Scientist: The target is a lipocalin family protein from Lutimonas: MKKIKYMLIMFVALTTAVSCTDDGTDDVNPIIGTWVLSESAEGIEISLEATFHENNKGTMVATVSFAGESASENSSFSWSTEGDQLTMTMEGETEVSTYLIVGNKLTITDDEGEITVLTRA

The starting binder is a nanobody, numbered sequentially along its chain: QVQLQESGGGLVQAGGSLRLSCAASGHIDSILIVGWFRQAPGKEREFVGAISWRGGSTSYADSVKDRFTISRDNAKNTVYLEMNNLKPEDTAVYYCAALSFNPFRLLRSDLYDYWGQGTQVTVSS

Predicted structure:
């Protein structure tokens, strides 16, 4: 058991394939939909559900459970993508991350190099 | 933002007792859980125990469960770690940490958002 830190940190081997621009046969942004993350450590359970809507709006539901108590919060955000960059704005705070979608996994890498992996619901 | 400040560390003989304090300030209404951690020289930081901020429910690491007690004084926004029957192996820097409900930080997979500076506990034999 890790003693202090329970964040999901994945070393993604950097196998960069230079992606060419799509020919426009798929107009639906693949980030649209609902993505989930669950984590537990030290008696704490966290679940996160992020939904990206077609109108560049989103909703996030986070639930934290501990010792038989739980709390949930709903948040609204706006988002946009440009290349491999994801911009999210929530409560007046804006963050820019690198994102990658492979199959049912959404990987988000923040500006400090921290990696979060969500699964398509 | 939440700020945390530990106090109450010091030198104590084996078998003795000590109470640490973790004073919280800032946006304290956002706090969900306060945890205590410790780090001995040359070792990784390890979990000691935690308390839910509003409900007061607690959970402890097995190594300290019968000896340590966590409580909260709502009026002072302070969490305490009461350590009894102390052993030399309890020697460490003790940290308090807060998990708050911040969706951006939860998305970053950080369990605890805010950390104190630490207070030294030394248990002599």
């Amino acid at each position: 058991m890790k003693k202090i830190k329970y964040m999901l940190i994945m070393f993604v081997a950097l196998t960069t394939a230079v992606s060419c621009t799509d020919d426009g046969t798929d107009d639906v942004n693949p980030i649209i939909g609902t993505w989930v993350l669950s984590e537990s450590a030290e008696g704490i359970e966290i679940s996160l559900e992020a939904t990206f809507h077609e109108n560049n709006k989103g909703t996030m539901v986070a639930t934290v459970s501990f010792a038989g108590e739980s709390a949930s919060e709903n948040s609204s955000f706006s988002w946009s993508t440009e290349g491999d960059q994801l911009t999210m704005t929530m409560e007046g705070e804006t963050e820019v991350s690198t994102y990658l979608i492979v199959g049912n996994k959404l990987t988000i890498t923040d500006d400090e190099g921290e990696i979060t992996v969500l699964t398509r619901a | 933002q939440v700020q945390l400040q530990e106090s109450g560390g010091g030198l104590v003989q084996a078998g003795g007792s000590l109470r640490l304090s973790c004073a919280a300030s800032g946006h304290i209404d956002s706090i969900l859980i306060v945890g205590w951690f410790r780090q001995a020289p040359g070792k990784e930081r390890e979990f000691v125990g935690a308390i839910s901020w509003r409900g007061g429910s607690t959970s402890y690491a097995d190594s300290v469960k019968d000896r340590f007690t966590i409580s909260r004084d709502n009026a002072k926004n302070t969490v305490y770690l009461e350590m009894n029957n102390l052993k030399p192996e309890d020697t460490a820097v003790y940290y308090c940490a807060a998990l708050s409900f911040n969706p951006f930080r939860l998305l970053r997979s950080d369990l605890y958002d805010y950390w104190g500076q630490g207070t030294q506990v030394t248990v002599s034999s």

Colleague: All structures and binding changes here are computed predictions, not measurements.

Scientist: What happens to affinity with Phe104Met/Ser109Gly? In the binder's CDR3, Phe104 rests on target Met88, Thr89, Met90, Glu93 and Glu95, while Ser109 grazes target Thr116.

Colleague: Predicted affinity holds steady, so the starting design remains the template. Met104 keeps target Met88, Met90 and Glu95, and Gly109 still grazes Thr116. A flexible hydrophobic chain apparently covers enough of this patch to replace the ring.

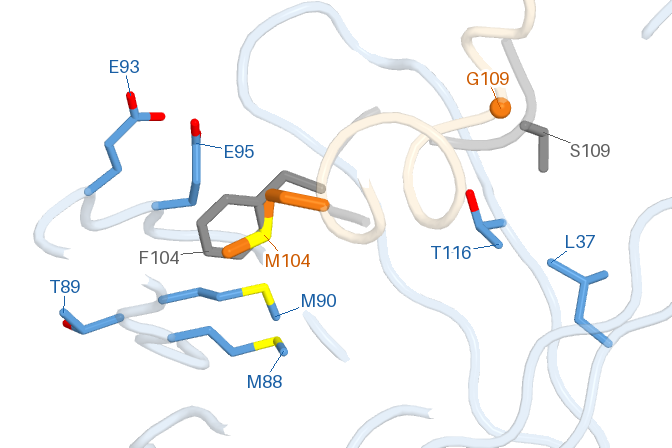
Phe104Met/Ser109Gly near target Met88, Met90 and Thr116, with old side chains gray, new ones orange and target residues blue. Throughout, dashed lines are the polar contacts of just the one model drawn; a bond that most other predictions lack is treated as absent in the text.

Scientist: Evaluate Ala50Tyr. This CDR2 alanine sits against target Phe66.

Colleague: A worse binder, by prediction. No reliable pose emerges, so I can only suspect that tyrosine is too bulky beside Phe66.

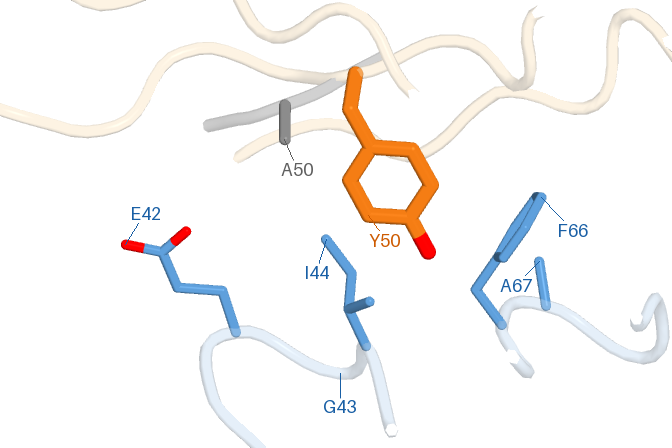
Ala50Tyr near target Ile44, Phe66 and Ala67.

Scientist: Does Ser109Ala enhance affinity, given the serine's faint contact with target Thr116?

Colleague: No, the prediction is comparable, and the template stays. Alanine makes no lasting contact, suggesting that the serine hydroxyl contributes little.

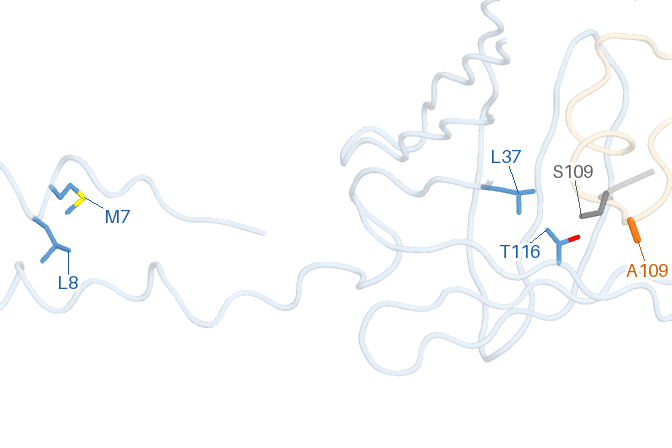
Ser109Ala with target Leu37 and Thr116.

Scientist: Is Leu99Met/Phe104Trp/Arg108Lys better, worse or a tie? All lie in CDR3. Leu99 touches target Ile44, Phe104 covers the Met88 and Met90 patch, and Arg108 forms a salt bridge with target Asp110.

Colleague: Predicted better, and it becomes the template. Met99 reaches target Ile44, Ile46 and Val64. Trp104 keeps the phenylalanine's contacts and adds a hydrogen bond to the Met90 backbone, which its ring NH makes possible. Lys108 bridges both Glu95 and Asp110 on the target. Each could help, but their contributions cannot be separated.

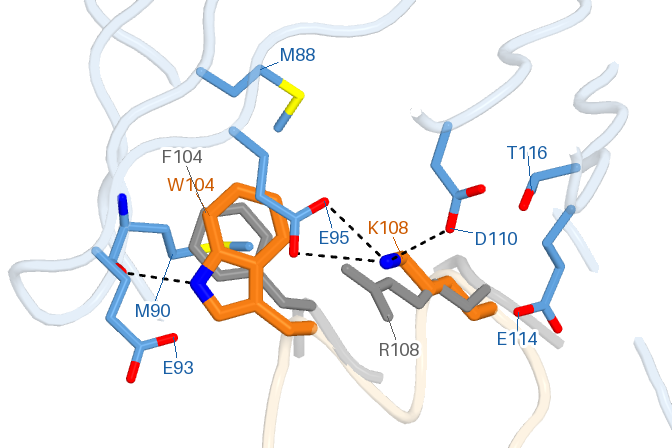
Phe104Trp/Arg108Lys with target Met88, Met90, Glu95 and Asp110.

Scientist: How does affinity respond to Lys108Asn, at the lysine pairing with target Glu95 and Asp110?

Colleague: Computed affinity falls. Asn108 only brushes target Thr116, both salt bridges vanish, and binder Pro103 loses target Ser75 and Glu91. A short, neutral amide probably cannot replace a long, positive side chain between these acids.

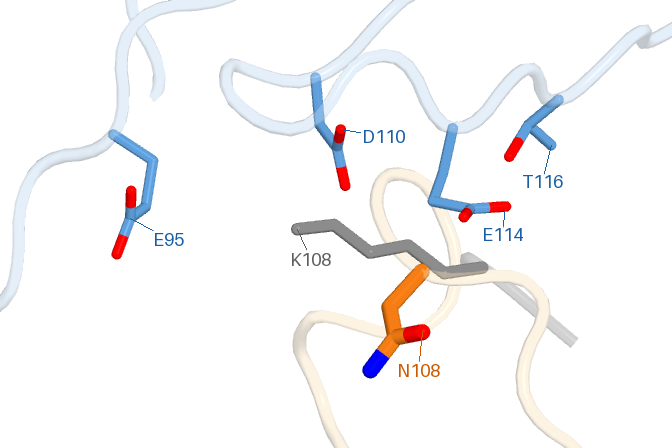
Lys108Asn with target Glu95, Asp110 and Thr116.

Scientist: How do you rate Met99Leu/Trp104Phe/Leu107Phe? It reverts the methionine on target Ile44, Ile46 and Val64 and the tryptophan bonded to Met90. CDR3's Leu107 contacts target Leu48, Met60 and Leu118, with a backbone hydrogen bond to Thr116.

Colleague: A far worse binder in the model. Leu99 loses target Val64, and Phe104 loses Met88 and the hydrogen bond. Phe107 keeps its backbone bond but shifts to target Ile108 and Thr116. The ring may fit the leucine's site poorly, though the reversions could share the blame.

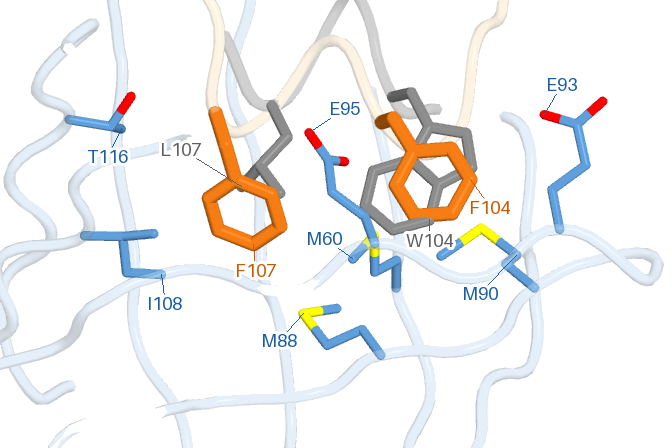
Trp104Phe/Leu107Phe with target Met60, Met90, Ile108 and Thr116.

Scientist: Does Ser52Thr/Ser57Thr/Tyr112Asp improve on the template? Both CDR2 serines hydrogen-bond to target Glu69, Ser52 also touches Phe66, and CDR3's Tyr112 lies on target Ile44.

Colleague: No, predicted affinity is greatly diminished. Without a trustworthy pose, contacts cannot explain it. Branched threonines might crowd the Glu69 loop, or aspartate might be unwelcome beside hydrophobic Ile44 on so acidic a target.

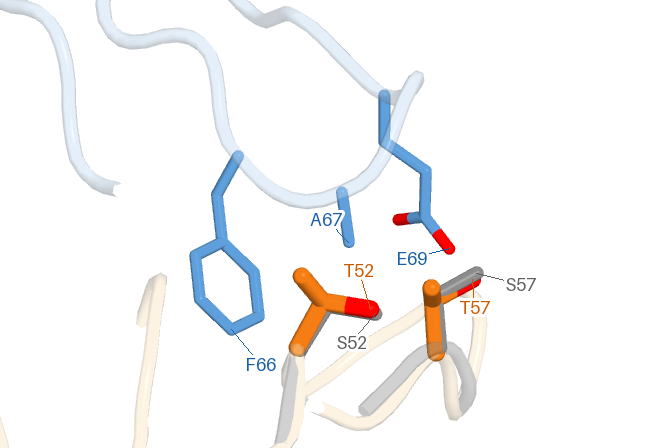
Ser52Thr/Ser57Thr laid onto the template's pose, with target Phe66, Ala67 and Glu69.

Scientist: How would you tag Trp104Met/Asp110Val/Tyr112Phe? Trp104 covers the target's Met90 patch, the binder's own Asp110 lies near like-charged target Glu114, and Tyr112 touches target Ile44.

Colleague: Worse, as modelled. Val110 makes no stable contact, and Phe112 keeps Ile44. Met104 gives up target Thr89, Glu93 and the hydrogen bond to Met90. That loss plausibly outweighs any relief from repulsion, although no mutation is isolated.

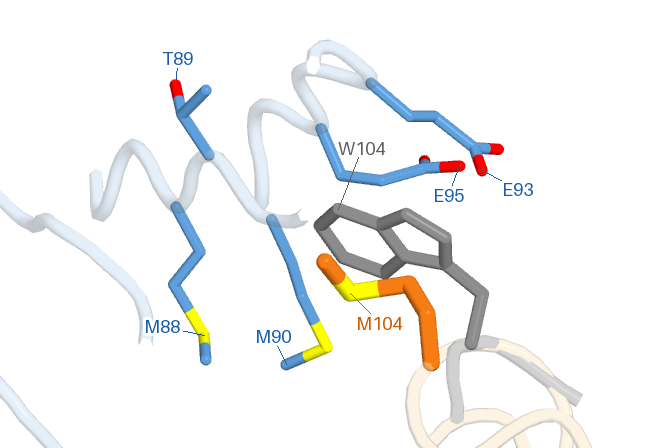
Trp104Met with target Met88, Thr89, Met90, Glu93 and Glu95.

Scientist: What does Ser109Gly/Leu111Phe do to affinity? Ser109 now skims target Leu37 and Glu39, and CDR3's Leu111 touches target Ile46.

Colleague: Predicted affinity rises, making this the new template. Gly109 has no steady partner, while Phe111 spreads over target Glu39, Ser40, Ala41, Ile44 and Ile46. The broad ring probably drives the gain by covering more strand surface, since earlier variants at 109 make little difference.

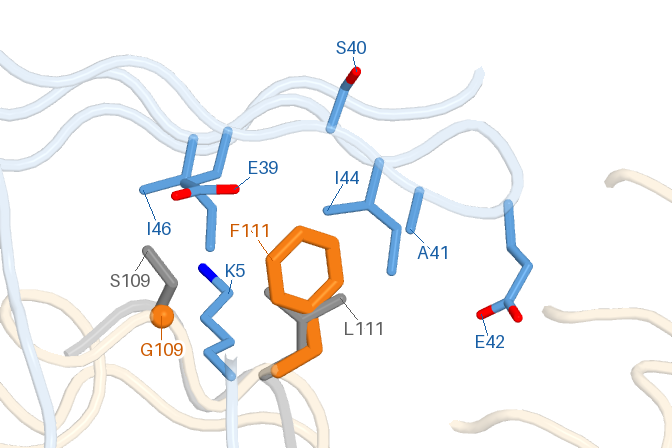
Ser109Gly/Leu111Phe with target Glu39, Ser40, Ala41, Ile44 and Ile46.

Scientist: Assess Ser57Val/Leu106Tyr. Ser57 hydrogen-bonds to target Glu69 through side chain and backbone, and CDR3's Leu106 rests on target Ile46.

Colleague: It is expected to bind far worse. Val57 touches target Ala67 and Glu69 without those bonds. Tyr106 reaches target Ile46, Leu48, Ala62 and Val64, but binder Pro103 loses Ser75 and Glu91. Lost polar anchoring or a displaced CDR3 could be responsible, so a wider footprint is no guarantee.

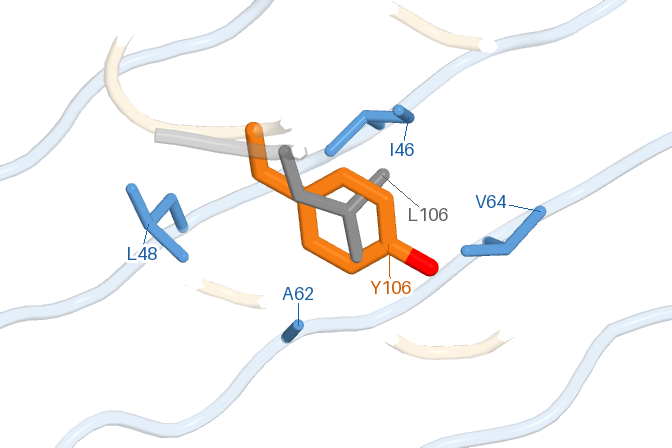
Leu106Tyr with target Ile46, Leu48, Ala62 and Val64.

Scientist: Is affinity enhanced by Pro103Phe? This CDR3 proline contacts target Ser75, Met90 and Glu91.

Colleague: Yes, enhanced in the prediction, and the variant becomes the template. Phe103 lies across target Met60, Ala62, Glu73, Asn74, Ser75 and Met90, and binder Leu106 gains Leu48. As a lone mutation it earns the credit, probably by burying hydrophobic surface that proline covers poorly.

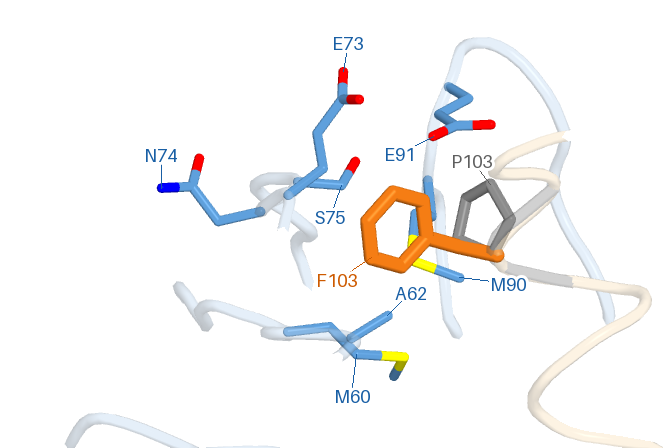
Pro103Phe with target Met60, Ala62, Glu73, Ser75 and Met90.

Scientist: Better, worse or tie for Phe101Glu/Phe103Ser? CDR3's Phe101 covers target Ala62, Val64, Ala71, Ser72 and Glu73, next to Phe103 on Met60 and Met90.

Colleague: Predicted far worse. Glu101 loses that packing and brings negative charge near target Glu73. Ser103 hydrogen-bonds to target Ser75 but keeps only Met90 for packing. Repulsion and uncovered hydrophobic surface probably both matter.

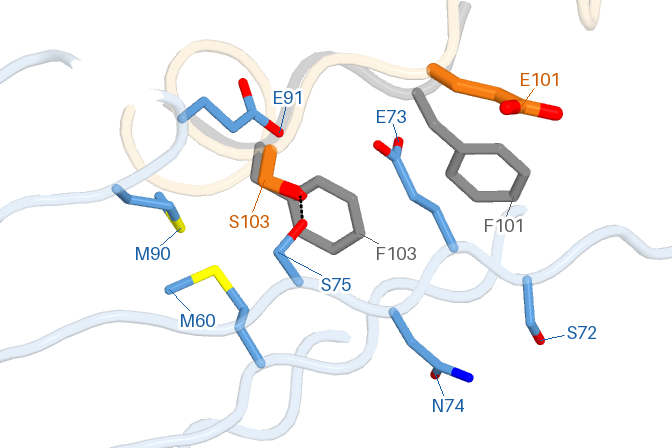
Phe101Glu/Phe103Ser with target Met60, Glu73, Ser75 and Met90.

Scientist: Where does affinity go with Phe101Asn/Leu107Arg? Phe101 spans the target surface from Val64 to Glu73, and Leu107 sits against target Leu48, Met60 and Thr116.

Colleague: Modelled affinity falls steeply. Asn101 retains only target Glu73. Arg107 touches target Glu114 instead of the leucine's partners, and the backbone bond to Thr116 disappears, as does binder Trp104's bond to Met90. Even on an acidic target, positive charge seems a poor trade for buried hydrophobic contact.

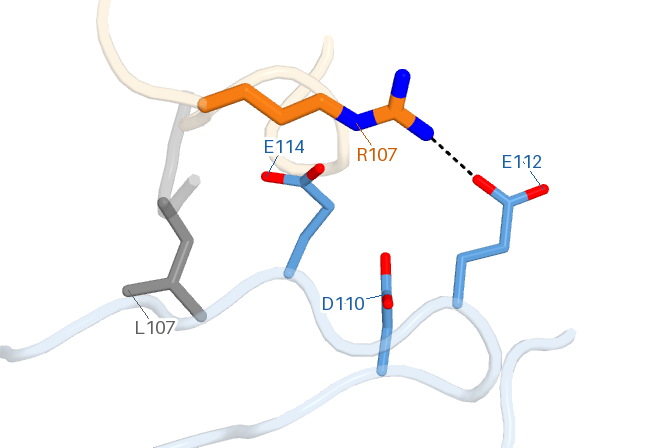
Leu107Arg, with the old binder laid onto the new pose, near target Asp110, Glu112 and Glu114.

Scientist: Evaluate Phe103Pro/Trp104Met. These neighboring rings share target Met90, with Phe103 extending to Glu73 and Trp104 to Glu95.

Colleague: A much worse binder, by prediction. Pro103 holds only target Met60 and Met90, while Met104 loses Glu93 and the hydrogen bond. Proline is already the less favored choice at 103, and shrinking 104 likely adds to the cost.

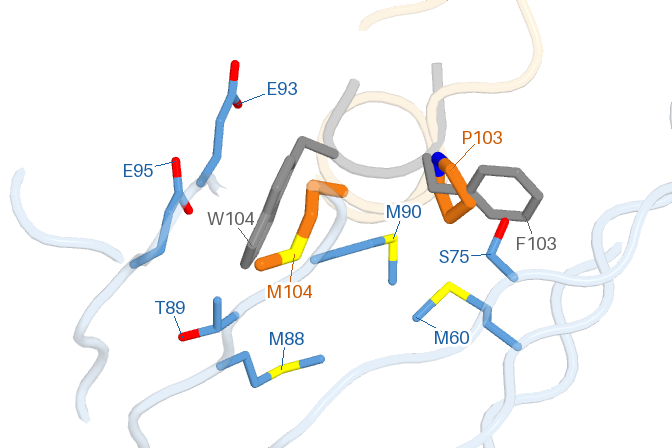
Phe103Pro/Trp104Met with target Met60, Ser75, Met88 and Met90.

Scientist: Does Trp104Asn/Leu107Pro strengthen binding? Trp104 hydrogen-bonds to the backbone of target Met90, and Leu107's backbone bonds to target Thr116.

Colleague: No, computed affinity is sharply diminished. Asn104 only skims its patch. Pro107 touches target Ile46 and Leu48 but loses the Thr116 bond, consistent with proline having no backbone NH. Binder Lys108 also loses its bridge to Glu95, suggesting the disturbance spreads along the loop.

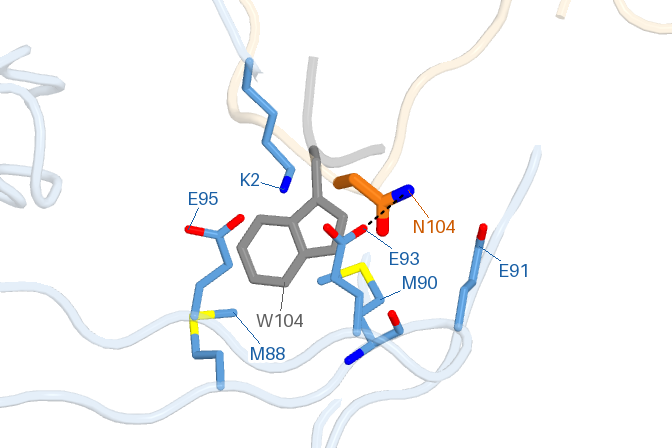
Trp104Asn with target Met88, Met90, Glu93 and Glu95.

Scientist: Which tag fits Phe103Asn/Leu107Val? Phe103 stretches from target Met60 to the strand bearing Glu73 and Ser75, while Leu107 contacts target Leu48, Met60 and Thr116.

Colleague: Far worse in the prediction. Asn103 keeps target Met60 and Met90 and hydrogen-bonds to Ser75, but loses Ala62, Glu73 and Asn74. The shorter Val107 loses Met60 and the backbone bond. As with serine at 103, a polar bond apparently fails to offset the combined losses.

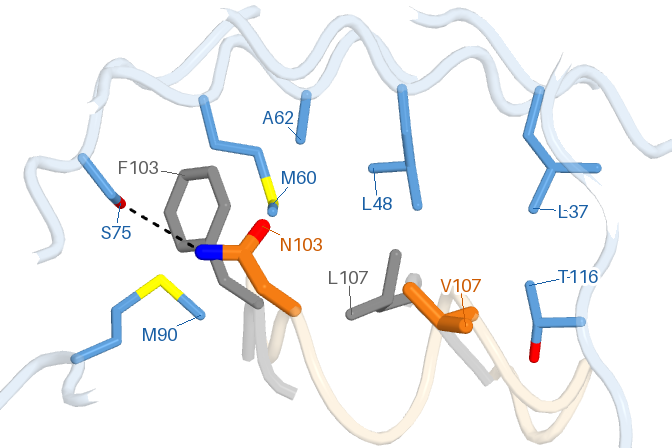
Phe103Asn/Leu107Val with target Leu48, Met60, Ser75, Met90 and Thr116.

Scientist: Which design is best overall?

Colleague: The template carrying Leu99Met/Pro103Phe/Phe104Trp/Arg108Lys/Ser109Gly/Leu111Phe. It has a confidently modelled interface and is predicted to bind far better than the start: QVQLQESGGGLVQAGGSLRLSCAASGHIDSILIVGWFRQAPGKEREFVGAISWRGGSTSYADSVKDRFTISRDNAKNTVYLEMNNLKPEDTAVYYCAAMSFNFWRLLKGDFYDYWGQGTQVTVSS

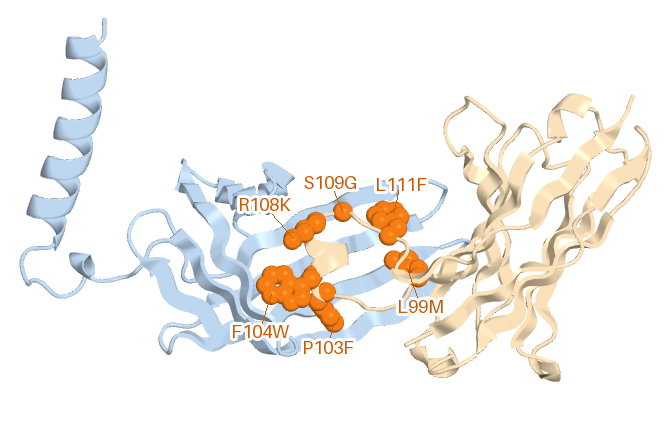
The final complex, with the target pale blue, the binder pale orange and side chains that differ from the start as orange spheres.

Scientist: So what does this target want from a binder?

Colleague: The predictions favor a largely hydrophobic CDR3 spread across the target's strands. They favor binder Phe101 and Phe103 over the surface around target Met60, Ala62 and Val64, Trp104 at target Met90, and Met99 and Phe111 on target Ile44 and Ile46. Leucine suits binder 107, filling the site by target Leu48 while its backbone bonds to Thr116. Binder 108 needs a long, positive side chain facing target Glu95 and Asp110, whereas 109 tolerates small residues. In CDR2, the favored designs keep Ala50 against target Phe66, and Ser52 and Ser57 bonded to Glu69.

The predictions argue against bulk at binder 50, a short neutral residue at 108, and proline at 103. Variants with small polar or charged replacements at 101, 103, 104 or 107 also fare badly, as do those replacing Leu107 at all or altering the CDR2 serines, though that evidence comes from combined mutations.